Minibinder variants against a Pezizomycotina mRNA N(6)-methyladenine demethylase

Target sequence: MTTATPTATPPPPPLGHAHHAPPDHIRAFHKKLQRAGPDAWPEDIAVLDFDQYDASADDPLRRFPEYHRKRLKLEATLSRDHLDRVFSRFEAVAGGGVPLGAEDAGDVPVFTHDSVPGLQILPSLLPIRTQSSLLTTLLTVALDDTATHRNNLHAHYSIPSPCSFFSSPPDTILNPLDPTVHKPLTLSQALTKKLRWVTLGGQYDWTLKRYPTTTPPSFPGDVADLVTGCFPAVTPQAAIVNLYSPGDTLAPHRDISEASTKGLVSVSVGCTGVFVIGCDGEEEVLGVKLRSGDAVVMGGASRWAWHSVPKVLGGTCPAELEAWAGGGGGSSQWEGWMKGKRINLNVRQMWD

Starting binder: LTVRFENPEDEPDPEFLQELRDELAYYLSDSDDGSDDDDDVEGISATVRYENGFFQVDYSNDDDDDERYIQLPAENFSGVPR

Predicted complex (target, then binder):
């Protein structure tokens, strides 16, 4: 069963005009969660935490706070048999360098939450083996193809094409384009603290404030098949892979530059991120932990929602992923790198 | 809070820079009461780049070697960079 509800998506807000500040109550909500710790959330905010979900119980939601129990609705389930075929095909293409434990996975629930109309939340969509394969696909195969997939280092450093980030010696030097502005980086420095995003497929041109008319870079076929297999209503044409460390944040924003009104798909791997989302015109704001393997789809009214990442929680990376070290071709010197990382794949359709 | 642009040619006019500094102070401060945040961010150095529609900010405290990162969408500001 597809997760897409045939709810009309409102037209996008106008681009590029005078006042785009997020609503004050969303800024305040973000700030409260940014300052709070996982052991002491603010008394007036119930953070949605799917560790409290118990699929085996008579009432799977019984451990959630009343606020969430009243607002969560099971909208659909994704067939385990279908997902296993999608994941097995994806995993056959990609290698995983992380030993994986057996996962018992039933059908994946698709929840809505009344506070954010159109949002879909898919707890534990990806099994751990698929998460490991996705890391390898994104951070070795895609990242290393630097001619096709730009990353943030390209703006300031001369990046070889290709560049084998996790399989090159960590003291390999990336030379700055302008040495009067930037110092050389080692690959160790780049992977630890400086690599922040990788783009896949077509991208909005923020200087021209439009999508380019030239042919976009190709979107990786294996990532596209994984996403379409889970979310058939979306045609993957563009993505950004964000890399977070604990303490990193993304301030409230909207994703309004795309021509398509199809939902935005967000898949999380690694450390847990706290995700904040609130629609224009709604008083309620949702804070949710997005754990490794969780996904959200921002559809309907939520397609244009304000959202942010106030916090990434250290110490929350699944133990199975901490040993990931660049997949089959990577060096063991990178074991432990994932312990401090959250990887977020944000996929969109650019055109209808 | 000391704010500089990594590429000096990207530095905006003083009014916009003050708007950016104020927004950073808001998110970097420990205060939640909406008071003046300058004291809470004293000793923080921030280096700003404009890329991909966002101000991408690396920051650290003078007494702390641990560099952190925040992204602020440029669309949230009245004087969006060219």

All structures and outcomes below were computed, and none was tested experimentally.

1. Y26Q/F54L/D58W. In the starting binder, Tyr26 packed and hydrogen-bonded against target Arg27 and Lys31, Phe54 rested on target Leu250 and His253, and Asp58 formed a salt bridge with target Arg196. Predicted binding was greatly reduced. The variant could not be placed reliably, perhaps because it gave up aromatic packing and a charge pair together.

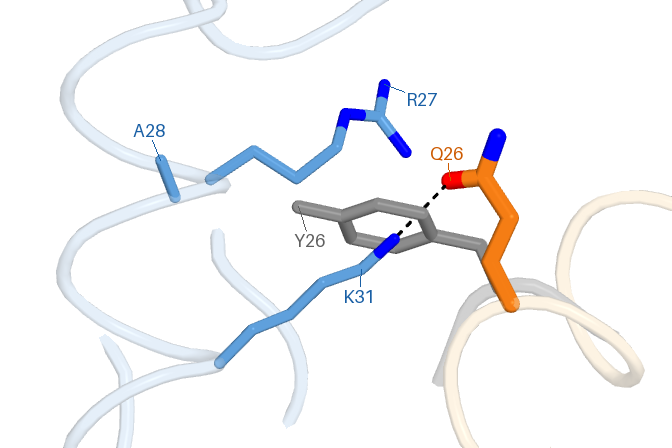
The Y26Q swap near target Arg27, Ala28 and Lys31, with the old side chain gray, the new one orange and target residues blue. Only one of the repeated predictions is pictured each time, with dashes for its possible hydrogen bonds; a bond that most other predictions lack is treated as absent in the text.

2. R68H/I70V/E75D. Binder Arg68 lay against target Gly247 and Ile70 against target Thr249, while Glu75 grazed target His20, Trp206 and Ile256. Predicted binding was essentially unchanged, and the starting design was kept. All the new side chains made only faint contact, suggesting that the original ones contributed little.

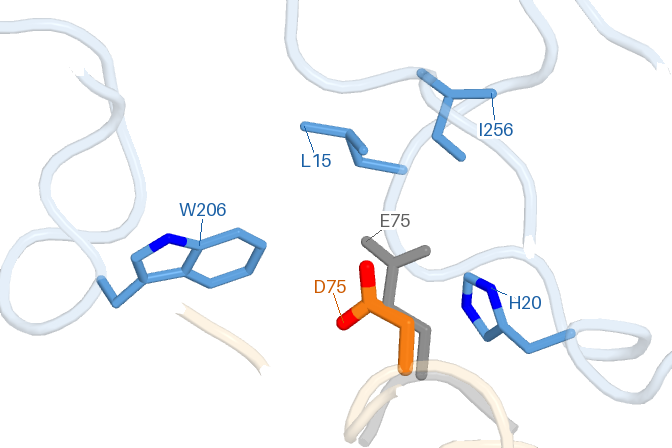
E75D with target Leu15, His20, Trp206 and Ile256.

3. Y26H/Y27K/Y69L. Next to Tyr26, binder Tyr27 packed on target His30, Ala251 and Pro252, while binder Tyr69 covered target Arg196 and Asp248. The modelled interface deteriorated sharply. The binder shifted, with His26 meeting target Gln34, Lys27 pairing with target Asp248, and Leu69 lying on target Asn152 and Arg196. The lost tyrosines may have held the original orientation.

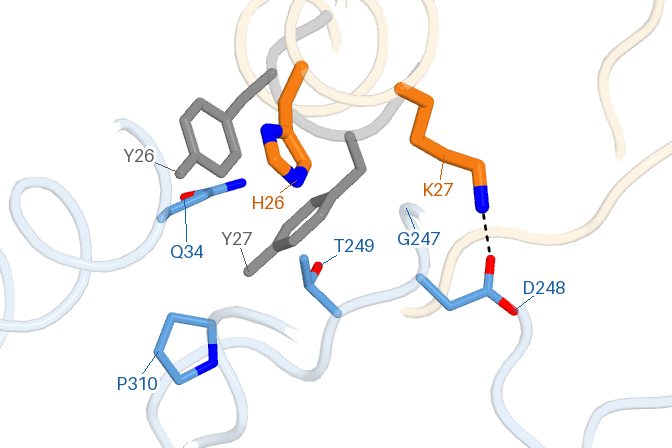
Y27K and Y26H with target Gln34, Gly247, Asp248, Thr249 and Pro310, the old binder superimposed on the new pose.

4. Y27S/L72P/E75M. These swaps replaced the well-packed binder Tyr27, the peripheral Glu75, and Leu72, which brushed target Ala251. They were predicted to be severely damaging, and no dependable pose emerged. Serine cannot fill a tyrosine's space, and proline may have distorted the binder strand that paired with target Thr249 and Ala251.

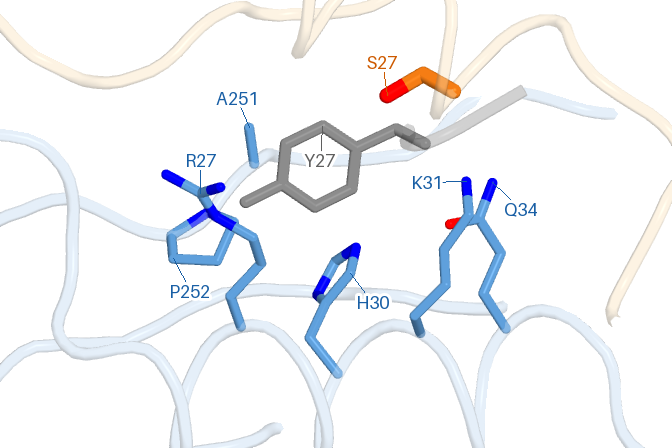
Y27S with target Arg27, His30, Lys31, Gln34, Ala251 and Pro252.

5. E51D/Y59D/E75D. Binder Glu51 hydrogen-bonded to target His156, whereas Tyr59, near target Gly247, and Glu75 made only glancing contact. Predicted affinity was lower. Asp51 lay on target Trp197 instead, Asp59 had no lasting contact, and Asp75 stayed peripheral. As E75D had been tolerated in variant 2, the shorter reach at 51 or the loss of a strand aromatic at 59 was the likelier cause.

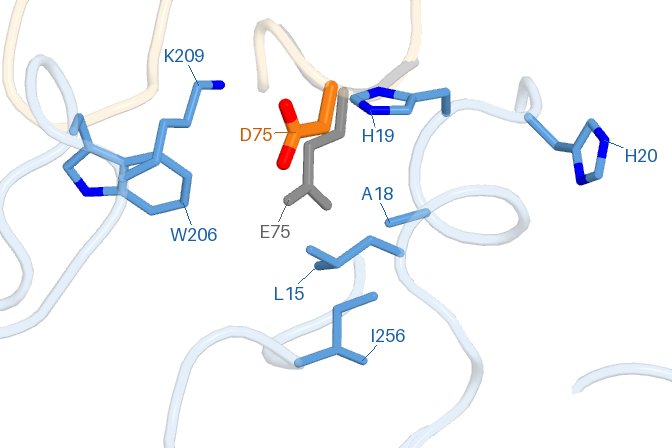
E75D with target Leu15, Ala18, His19, His20, Trp206, Lys209 and Ile256.

6. E6Y/E23F/F54W. Binder Glu6 hydrogen-bonded to target His182, Glu23 paired with target Arg27, and Phe54 sat on target Leu250 and His253. The swaps were predicted to diminish binding substantially. Tyr6 packed on target His156, Val181 and His182, Phe23 traded the salt bridge for contact with target Ala251, and Trp54 kept its predecessor's partners. These contacts did not readily explain so large a drop.

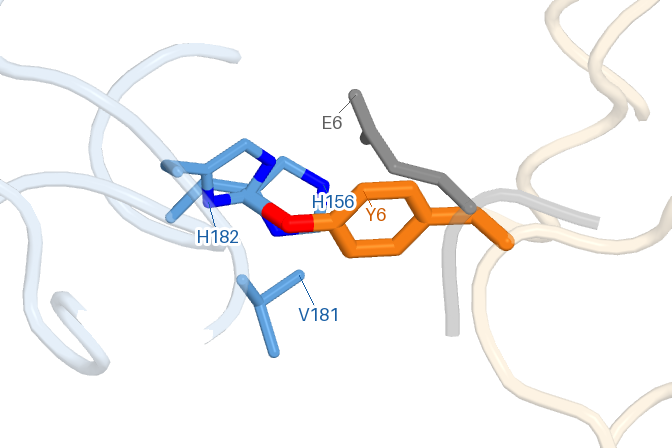
E6Y with target His156, Val181 and His182.

7. N52L/I70L/S78K. Binder Asn52 packed on target Trp197 and made a backbone hydrogen bond to target Trp206, Ile70 touched target Thr249, and Ser78 skimmed target Ala18. Predicted binding was improved, and this became the best design so far, with all three swaps carried forward. Leu52 kept the old contacts and added target Thr199, Leu70 stayed on Thr249, and Lys78 grazed target His19. Leucine plausibly suited the tryptophan-lined patch better than a polar amide, although no variant isolated it.

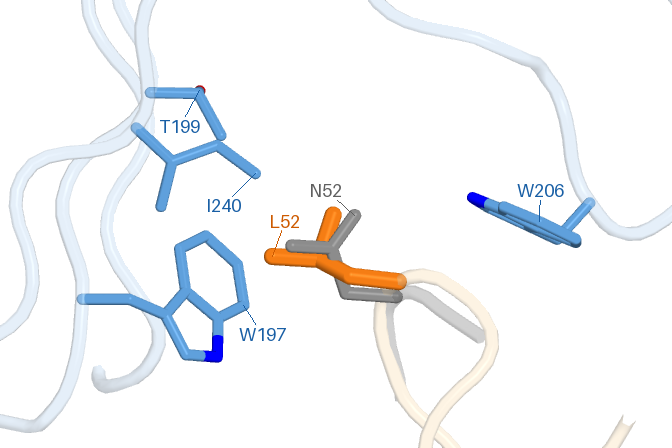
N52L with target Trp197, Thr199, Trp206 and Ile240.

8. D39E/Y69T/N76Q. Binder Asp39 had no regular partner. Tyr69 packed on target Arg196 and Asp248, its backbone bonding to Asp248 and Thr249, and Asn76 touched target Pro22 and the backbone of Pro252. The modelled interface improved, so this variant became the best design so far and all its swaps were retained. Thr69 preserved the backbone bonds and added a hydrogen bond to Arg196, Gln76 lay on target Ala21 and Pro22, and Glu39 remained free. Threonine's preference for strands may have helped, but the credit could not be divided.

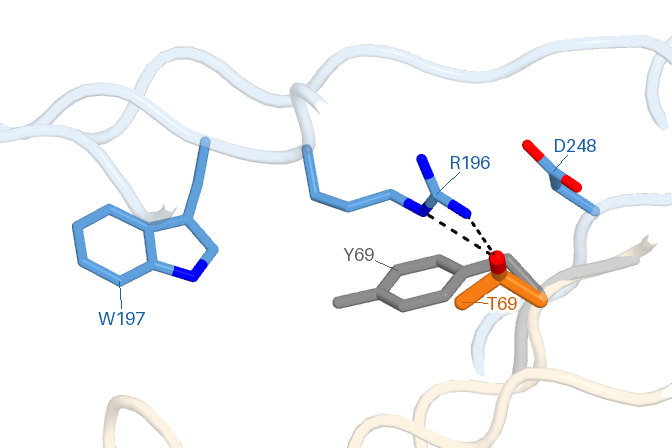
Y69T with target Arg196, Trp197 and Asp248.

9. S31Y/T69L/E75N. In the best design so far, the Ser31 backbone bonded to target Arg35, Thr69 bonded to target Arg196, and Glu75 paired with the target His20 backbone and packed on Trp206. The swaps were predicted to be tolerated, without an advantage, and were not kept. Tyr31 made no steady contact, Asn75 stayed with His20, and Leu69 packed on Arg196 and Asp248 with its backbone bonds intact. Threonine's hydroxyl therefore seemed dispensable, and the tyrosine swaps at 26 and 27 became the stronger suspects in variant 3.

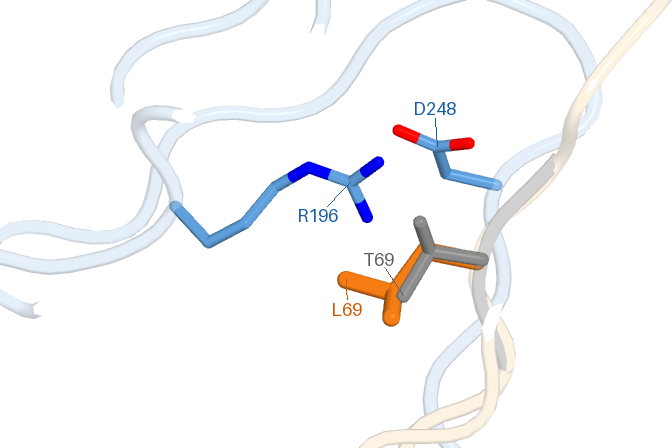
T69L with target Arg196 and Asp248.

10. E67V/L72P/Q76E. Binder Glu67 formed a salt bridge with target Lys194, Leu72 lightly touched target Ala251, and Gln76 rested on target Ala21 and Pro22. Predicted affinity was much lower. The pose moved, Val67 and Pro72 had no stable contacts, and Glu76 only brushed target His20, Pro252 and His253. As in variant 4, proline may have disrupted the strand beside binder Gln71, whose backbone had paired with the target.

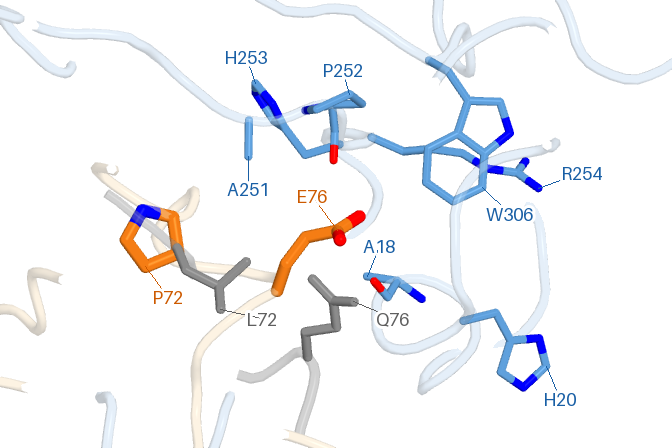
Q76E and L72P with target Ala18, His20, Ala251, Pro252, His253, Arg254 and Trp306, the old binder overlaid on the new pose.

11. Y26S/T69S/K78N. Binder Tyr26 lay against target Arg27 and Lys31, Thr69 against target Arg196, and Lys78 against target His19. The combination was predicted to be highly damaging. Ser26 hardly reached its neighbours and Asn78 only grazed target Lys209, while Ser69 still hydrogen-bonded to Arg196 and the target loop from Gly247 to Thr249. Losing the ring at 26 was the most plausible cause.

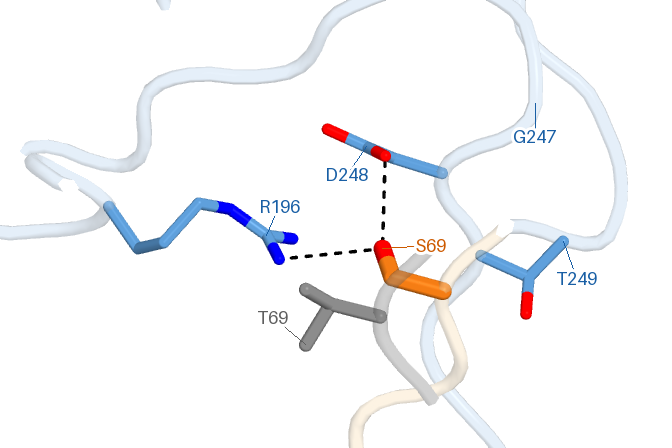
T69S with target Arg196, Gly247, Asp248 and Thr249.

12. E19K/D30E/R49K. Binder Glu19 and Asp30 made slight contact with target His19 and Arg35, respectively, and Arg49 sat near the similarly charged target Arg196. Predicted binding stayed about level, leaving the best design so far in place. Lys19 and Glu30 remained marginal, and Lys49 packed on target His156 but left a positive charge near Arg196. Binder Leu52 lost contact with target Thr199 and Trp206, so those interactions were probably not essential.

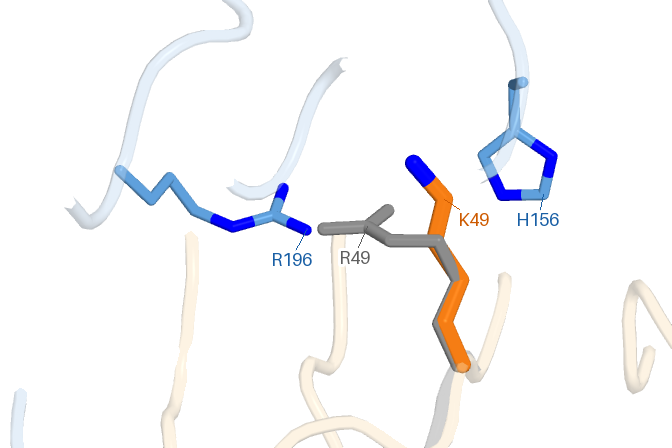
R49K with target His156 and Arg196.

13. Y27Q/L70F/K78Q. The ring of binder Tyr27 contacted target His30, Ala251 and Pro252, Leu70 by now only skimmed target Thr249 and Ala251, and Lys78 lay on target His19. Predicted binding was reduced by a wide margin. Gln27 kept the backbone hydrogen bonds to target Lys31 and Gln34 but none of the packing, Phe70 settled on Thr249, and Gln78 made little contact. The backbone bonds apparently could not substitute for the ring.

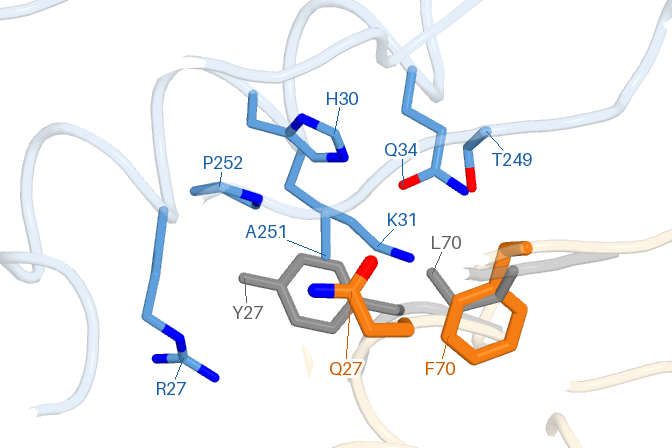
Y27Q and L70F with target Arg27, His30, Lys31, Gln34, Thr249, Ala251 and Pro252.

14. Y27E/D30E/S31E. Along with the packed binder Tyr27, this variant replaced Asp30, which brushed target Arg35, and Ser31, whose backbone bonded to it. The modelled interface deteriorated. Glu30 and Glu31 behaved like their predecessors, while Glu27 retained only the backbone bonds. Since D30E and another swap at 31 had been tolerated, the missing ring was again the likely cause.

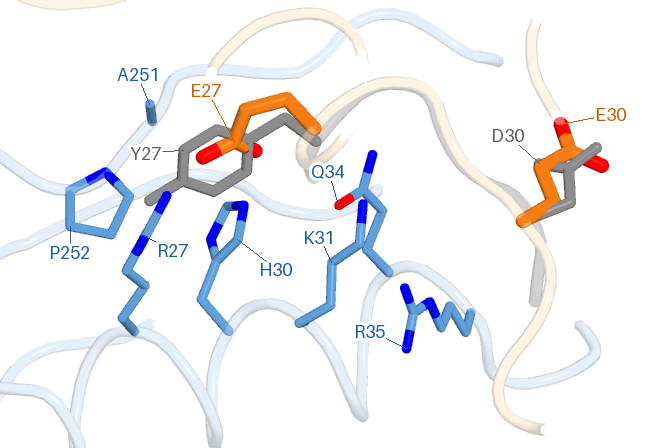
Y27E and D30E with target Arg27, His30, Lys31, Gln34, Arg35, Ala251 and Pro252.

15. E6A/E23M/L28R. Binder Glu6 hydrogen-bonded to target His156 and His182, Glu23 paired with target Arg27, and Leu28 grazed target Lys31. Predicted affinity was about the same, and the swaps were not adopted. Ala6 lost contact, Met23 packed on Arg27, and Arg28 stayed marginal. Neither glutamate appeared necessary, which pointed to added bulk, possibly at 54, as the problem in variant 6.

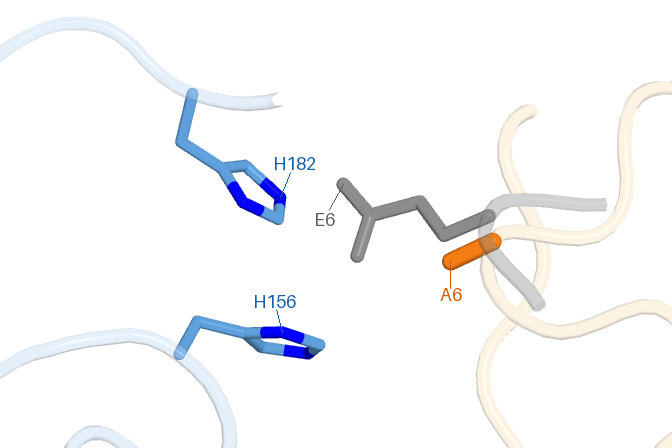
E6A with target His156 and His182.

Variant 8 was the best overall, with a confidently modelled interface and higher predicted affinity than the start. It carried D39E/N52L/Y69T/I70L/N76Q/S78K.

Final binder: LTVRFENPEDEPDPEFLQELRDELAYYLSDSDDGSDDDEDVEGISATVRYELGFFQVDYSNDDDDDERTLQLPAEQFKGVPR

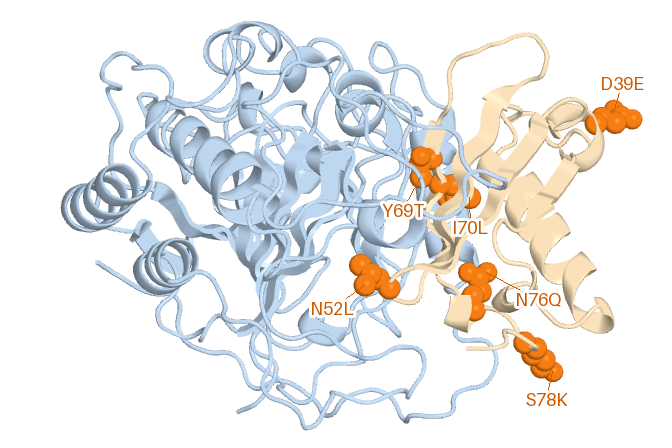
The final complex, with the target pale blue, the binder pale orange and side chains differing from the start as orange spheres.

The predictions favored keeping tyrosines at binder positions 26 and 27, the first against target Arg27 and Lys31 and the second between target His30 and Ala251/Pro252. Every variant that replaced either fared worse, although other swaps always came along. They also favored an intact binder strand pairing through residues 69 and 71 with the target backbone at Thr249 and Ala251. Tyrosine, threonine and leucine all fitted at 69, whereas proline at 72 appeared only in variants with large predicted losses.

With less direct support, the predictions favored leucine at binder position 52 against target Trp197, phenylalanine at 54 against target Leu250 and His253, and acidic side chains at 58 and 67 facing target Arg196 and Lys194. Binder positions 6, 19, 23, 28, 30, 31 and 75 accepted some substitutions. The main things to avoid were small or nonaromatic polar replacements for the helix tyrosines, proline in the pairing strand, and adding several bulky aromatics at once.